# Designing a minibinder for ErpA

The target is the bacterial iron-sulfur cluster insertion protein ErpA.

Target sequence: MQLPPIVTPRAYERLSEIGAAEDGKALRVAVEGGGCSGFQYEIKLDEPAGDDLVLEESGEKVVVDPVSLPFLAGATIDFSDELIGARFTIDNPNASSSCGCGTSFSM

Starting binder sequence: SEEEELKLLEYYVRELIKEAKKAGFSEEDAEIMKRVLYYLHEQAHRNGMSPKESYERILKEFKKDPKKVMKEFRKAFKKMEQ

The two are predicted to dock like this:
Amino acid sequence: MQLPPIVTPRAYERLSEIGAAEDGKALRVAVEGGGCSGFQYEIKLDEPAGDDLVLEESGEKVVVDPVSLPFLAGATIDFSDELIGARFTIDNPNASSSCGCGTSFSM
Amino acid sequence: SEEEELKLLEYYVRELIKEAKKAGFSEEDAEIMKRVLYYLHEQAHRNGMSPKESYERILKEFKKDPKKVMKEFRKAFKKMEQ
């Protein structure tokens, strides 16, 4: 059993700001192959699936599929408030490297 | 829709480039702004999120302090090249 990811208060606040739960959506964080370091995050708004791990605060949800979960053990999901490039971010202690785009990593 | 999001992007690209030229920025700086905005569009699209609020805020802040916002564009562009 892997540690679940941590979702910061700011990330939940951003989901509320964009109306994710009102639209029946959650923030899906997934790991896919094929990034510049061999793996890549996918971050999108999506409807929860029955086998997702669901992290919830104040009605907003972050979901992770069972295949992605081991790659995200202990990761922190946050939202960066930069004027240019505001985005959800992942700080993953399991990653040994990441590329400059911030969406790829290696183990 | 994807068509509506692209039209929104193209509108704000045109408005920002217009403002950059009024503020005396080079064609090279305008190209940086364009490339960064298209990159942000691609990232938002991949994430299923609309960047409309971001575009509106960027334009508003650029009109207030063009040099500060252009520095932010150059910083973002550097990150893209990494």

Every structure and outcome here is a computer prediction, with nothing measured in a lab.

Trial 1. Problem: Which way does affinity move with A to S at position 76, in the binder's fourth helix? The starting design has no reliable placement on ErpA, so A76 has no assignable contacts. Solution: Predicted affinity stays about level. The added hydroxyl leaves the placement unresolved, and the starting design remains the parent sequence, on which the next swaps are made.

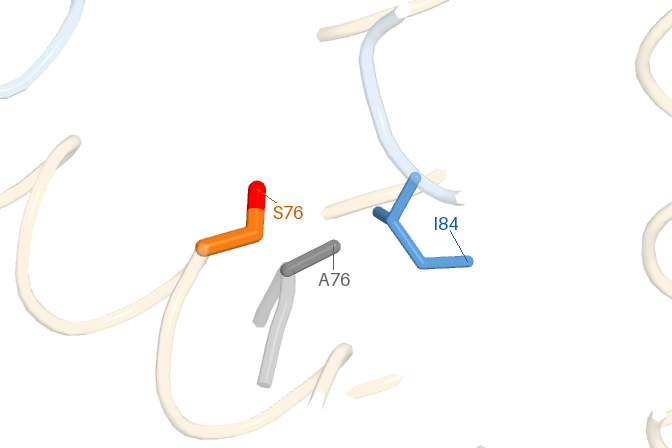
A to S at binder position 76 near target I84, with the old side chain gray, the new one orange and target residues blue. The close-ups each come from a single predicted structure, whose polar contacts are dashed; the discussion ignores those that don't recur across predictions.

Trial 2. Problem: Does the binder stick better with Y to K at position 39 in helix 2, G to L at position 48 in a loop, and E to A at position 72 in helix 4? None of the old residues has dependable contacts. Solution: No, predicted binding stays roughly where it was, and the parent sequence is unchanged. L48 rests against target K44, L45 and F88, A72 grazes target I84, and K39 finds no consistent partner. The new packing may count for little, or another swap may offset it.

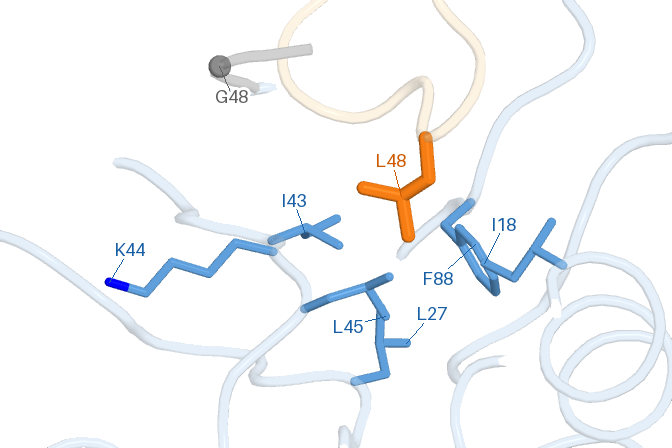
G to L at position 48 among target I18, L27, I43, K44, L45 and F88, with the old binder overlaid on the new pose.

Trial 3. Problem: Is affinity improved by V to F at position 36 in helix 2 and E to M at position 61 in helix 3? Neither old residue can be reliably located against ErpA. Solution: No, predicted affinity drops, and both swaps are discarded. The variant's placement is also uncertain, so contacts cannot explain the loss.

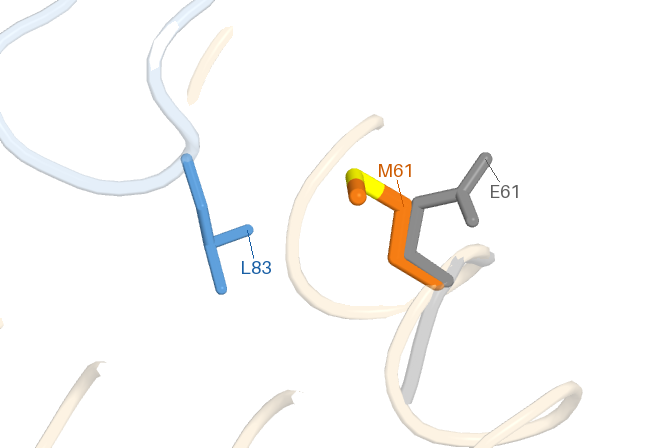
E to M at position 61 near target L83, with the old binder overlaid on the new pose.

Trial 4. Problem: Where does affinity go with G to L at position 48 alone? This loop glycine has no side chain and no established contacts. Solution: Upward, in the prediction, and this becomes the parent sequence. L48 settles against target L27, K44, L45 and F88, probably anchoring the loop on a largely hydrophobic patch. The other two swaps in trial 2, singly or together, apparently masked this benefit.

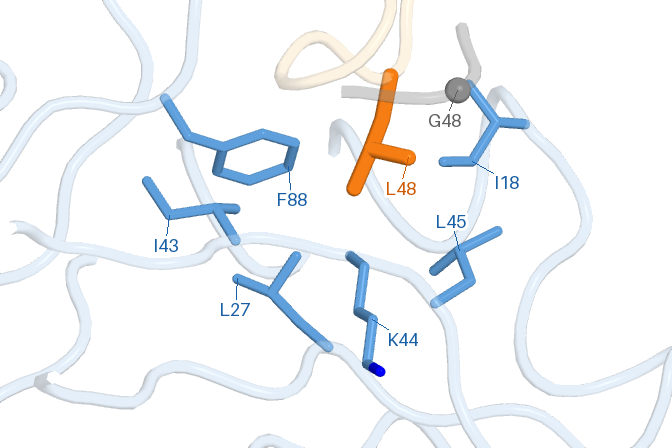
G to L at position 48 beside target I18, L27, I43, K44, L45 and F88, with the old binder superimposed on the new pose.

Trial 5. Problem: Does L to V at position 40 make the binder hold more tightly? In helix 2, L40 lies against target I84 and G85. Solution: No, modelled binding is about the same, so L40 stays. The shorter valine only brushes those two residues, which suggests that close packing here is not essential.

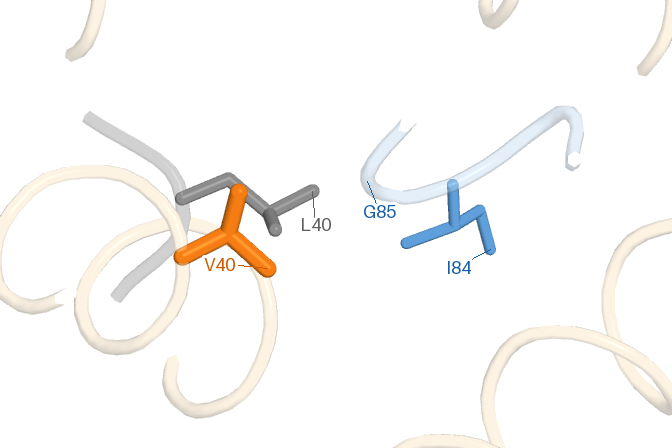
L to V at position 40, with target I84 and G85.

Trial 6. Problem: Does V to M at position 69 improve affinity? V69, in helix 4, presses against target L83. Solution: No, computed affinity falls, and valine is retained. With methionine, the binder has no dependable placement. Both side chains are hydrophobic, so the likely issue is shape: a long, flexible chain may fit poorly where a compact, branched one sat.

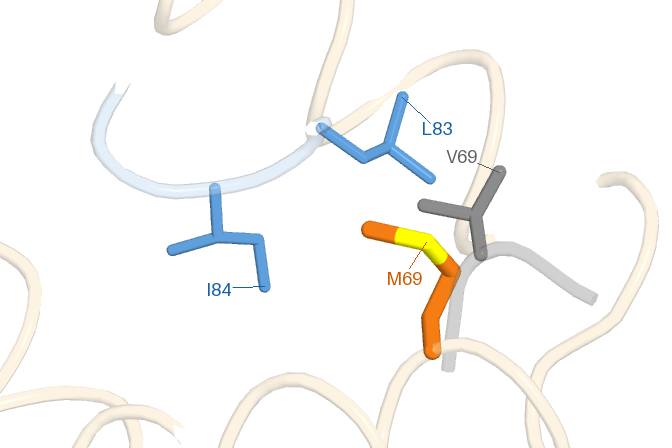
V to M at position 69, with target L83 and I84.

Trial 7. Problem: In which direction does I to T at position 58 move affinity? I58, in helix 3, nestles against target L83 and I84. Solution: Downward, by prediction, so the parent sequence stands. The variant no longer docks convincingly. Threonine is smaller and carries a hydroxyl, probably a poor match for two greasy target side chains.

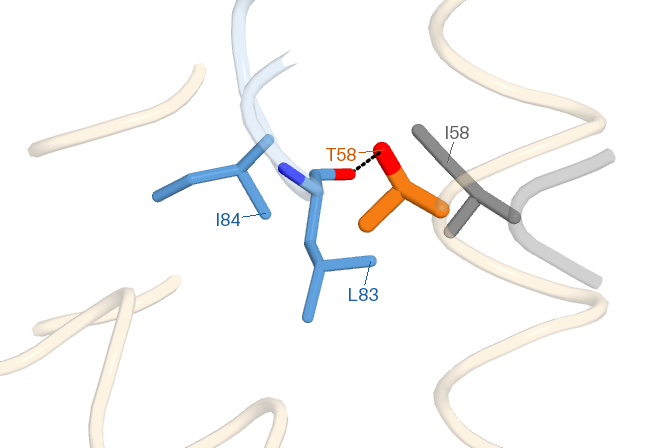
I to T at position 58, with target L83 and I84.

Trial 8. Problem: Is binding stronger with L to I at position 40 and R to Q at position 46? L40 meets target I84 and G85, while the loop residue R46 hydrogen-bonds to target Q40. Solution: No, predicted binding hardly moves, and neither swap is kept. I40 preserves leucine's contacts, while Q46 loses the hydrogen bond and lightly touches target Y41, I43 and T103. That bond seems dispensable, although the two swaps could be compensating for each other.

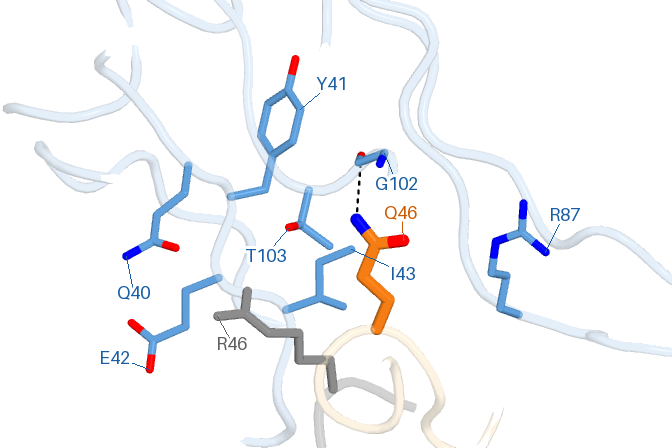
R to Q at position 46, with target residues including Q40, Y41, I43, R87 and T103.

Trial 9. Problem: Does affinity benefit from Q to S at position 43, R to I at position 57 and K to H at position 79? Q43 in helix 2 grazes target T103, R57 in helix 3 leans on target L83, and K79 in helix 4 forms a salt bridge with target E82. Solution: No, expected affinity drops, and all three are set aside. No trustworthy arrangement emerges. Histidine is mostly uncharged and may give up the salt bridge, but the loss cannot be assigned to one swap.

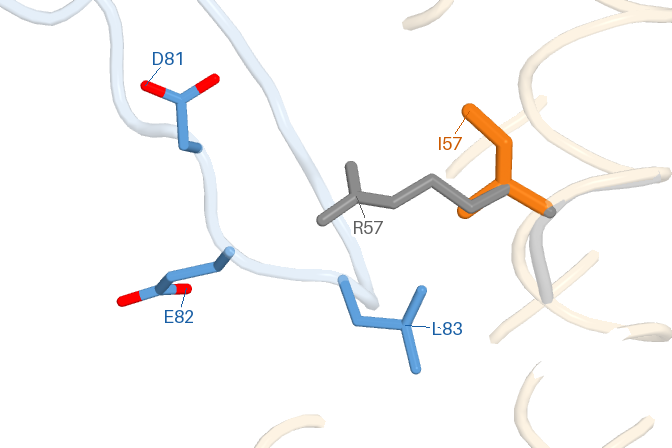
R to I at position 57 near target D81, E82 and L83, with the variant overlaid on the earlier pose.

Trial 10. Problem: How does affinity respond to L to E at position 48, R to W at position 57 and Q to E at position 82? L48 sits on target L27, K44, L45 and F88, R57 contacts target L83, and the binder's terminal Q82 skims target G100. Solution: Predicted affinity falls sharply, and the parent sequence is retained. The binder loses its defined position. Putting a charge on the hydrophobic patch is a plausible cause, given trial 4, though the bulky tryptophan or the terminal swap may contribute.

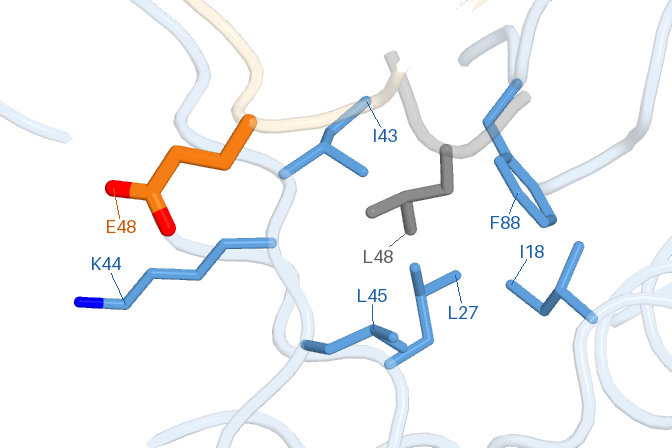
L to E at position 48 among target I18, L27, I43, K44, L45 and F88, with the variant overlaid on the earlier pose.

Trial 11. Problem: Do L to K at position 40 and I to F at position 58 help the binder stick? L40 touches target I84 and G85, and I58 touches target L83 and I84. Solution: No, modelled binding weakens, and neither is carried forward. The new contacts cannot be read reliably. Lysine may bring an unwelcome charge to this nonpolar target loop, phenylalanine may crowd it, or both.

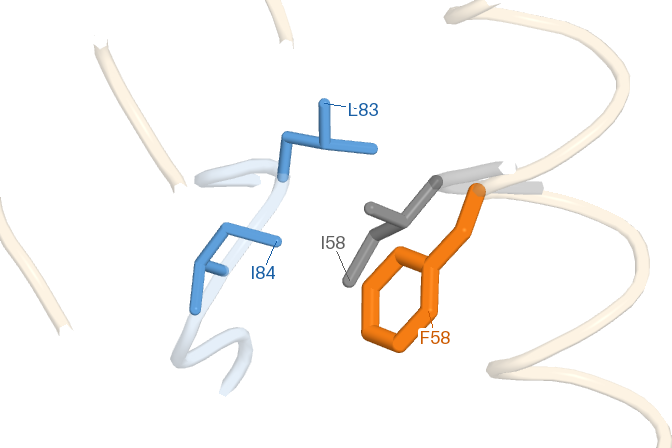
I to F at position 58, with target L83 and I84.

Trial 12. Problem: Does affinity improve with Y to G at position 55 and E to L at position 72? Y55 in helix 3 has no lasting target contact, and E72 in helix 4 just reaches target I84. Solution: Yes, predicted affinity improves, and both swaps enter the parent sequence. L72 packs against target L83, while G55 still has no regular partner. Elsewhere, binder L48 gains contact with target I18, and binder R46 loses its hydrogen bond to target Q40. Extra hydrophobic contact could help, but removing the tyrosine could also alter how the helices sit.

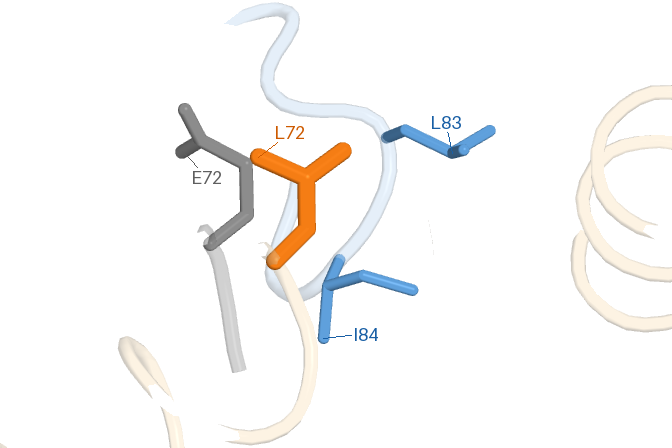
E to L at position 72, with target L83 and I84.

Trial 13. Problem: Which way does affinity shift with E to R at position 53 and E to D at position 61, both in helix 3? E53 makes a salt bridge with target R14, and E61 lies along target L83. Solution: Steeply downward, in the prediction, so both glutamates stay. The variant has no reliable docking position. Arginine would probably repel target R14, and the shorter aspartate offers less surface to target L83, but these effects are not separated.

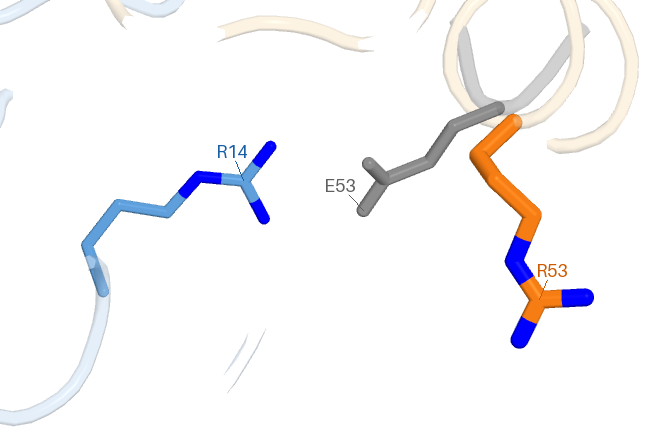
E to R at position 53 near target R14, with the variant overlaid on the earlier pose.

Trial 14. Problem: Does the binder grip better with H to N at position 45, R to P at position 46 and N to E at position 47? In this loop, H45 brushes target I43 and T103, R46 sits near the similarly charged target R87, and N47 rests on that same arginine. Solution: Yes, predicted binding improves greatly, giving a new parent sequence. N45 hydrogen-bonds to the backbone of target I43, E47 lies against target L45, and P46 has no stable contact. Binder L48 picks up packing with target L27 and I43 while leaving I18. The new bond, relief of repulsion and a stiffer loop may all help, though no swap is tested alone.

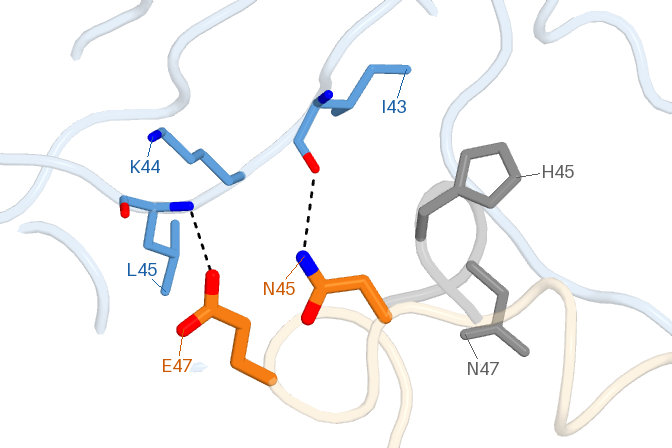
N to E at position 47 and H to N at position 45 beside target I43, K44 and L45, with the old binder overlaid on the new pose.

Trial 15. Problem: Is affinity raised by R to Q at position 57? In the current parent sequence, this helix 3 arginine only skims target D81, E82, L83 and A86. Solution: No, computed affinity is steady, and R57 stays. Q57 packs against target L83, binder M49 gains contact with target F79, and binder E53 is no longer close to the negative charge of target E17. These shifts bring no clear gain, and a positive charge at position 57 appears unnecessary.

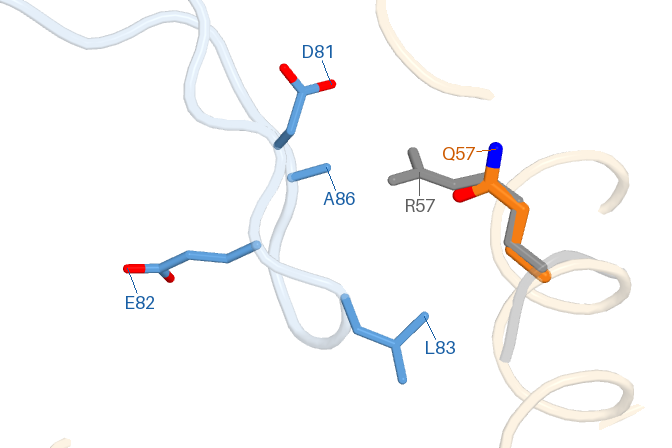
R to Q at position 57, with target D81, E82, L83 and A86.

Trial 16. Problem: What happens to affinity with Q to T at position 43, I to V at position 58 and L to Y at position 72? Q43 now grazes target C101, I58 meets target L83 and I84, and L72 also rests on target L83. Solution: It is predicted to fall, and the swaps are dropped. T43 has no persistent contact, while V58 and Y72 keep their predecessors' partners, so the contacts explain little. A looser fit from valine would agree with trial 7, but either other swap could be responsible.

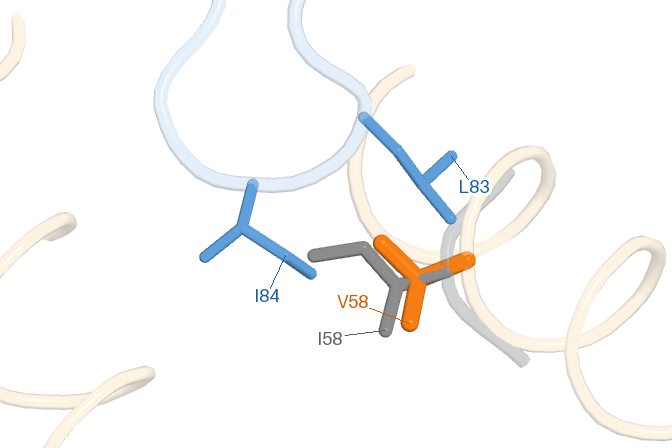
I to V at position 58, with target L83 and I84.

Trial 17. Problem: Does L to D at position 72 make the binder stick better? L72, in helix 4, packs against target L83. Solution: No, predicted binding stays roughly where it was, and the parent sequence is kept. D72 makes only glancing contact with target L83 and I84. Leucine's packing therefore seems to matter little in this design, which cautions against crediting it alone for the gain in trial 12.

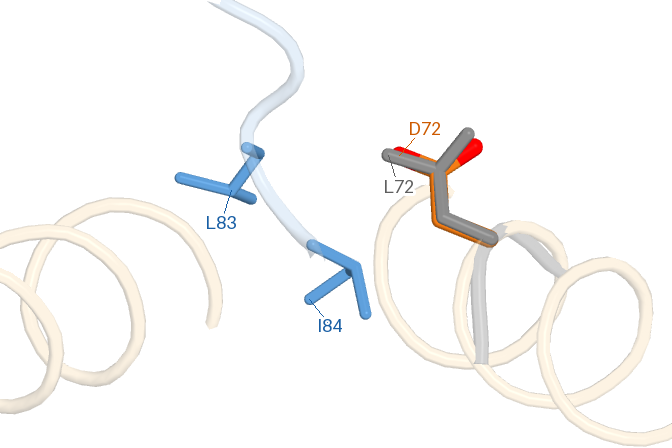
L to D at position 72, with target L83 and I84.

The best design is the one from trial 14, predicted to bind far better than the start. It carries N45, P46, E47, L48, G55 and L72.

Final binder sequence: SEEEELKLLEYYVRELIKEAKKAGFSEEDAEIMKRVLYYLHEQANPELMSPKESGERILKEFKKDPKKVMKLFRKAFKKMEQ

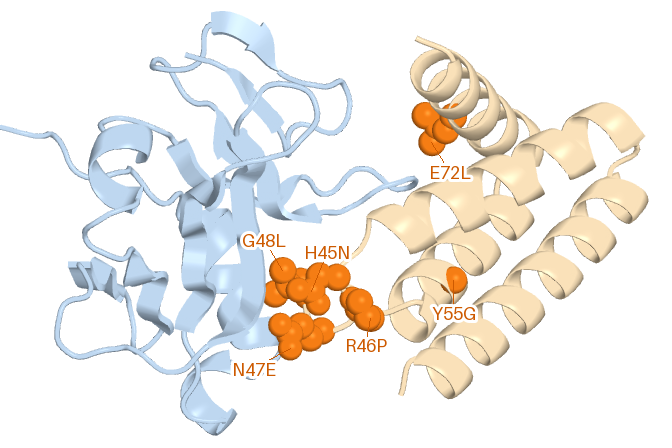
The final complex, with ErpA pale blue, the binder pale orange and side chains that differ from the start as orange spheres.

So what does ErpA want from a binder? The predictions favor a hydrophobic anchor at binder position 48, where leucine covers target L27, I43, L45 and F88, and its backbone hydrogen-bonds to target R14. Introducing it is the only swap that helps when tested alone. Beside it, they favor N45, P46 and E47 as a set, which adds a hydrogen bond to the backbone of target I43 and removes a positive charge near target R87.

The predictions also favor nonpolar side chains of suitable size around the target loop of L83, I84 and G85. Binder I58 and V69 have the clearest support, joined by L40, L72, F73 and the packing of E61. An acidic residue at position 53 pairs with target R14. There is more freedom at binder positions 40, 57 and 72, which accept valine, glutamine and aspartate respectively.

The single swaps to avoid are threonine at 58 and methionine at 69. Glutamate at 48, arginine at 53, aspartate at 61, lysine at 40, and phenylalanine or valine at 58 also look risky, though each accompanies weaker predicted binding only in trials that include other swaps.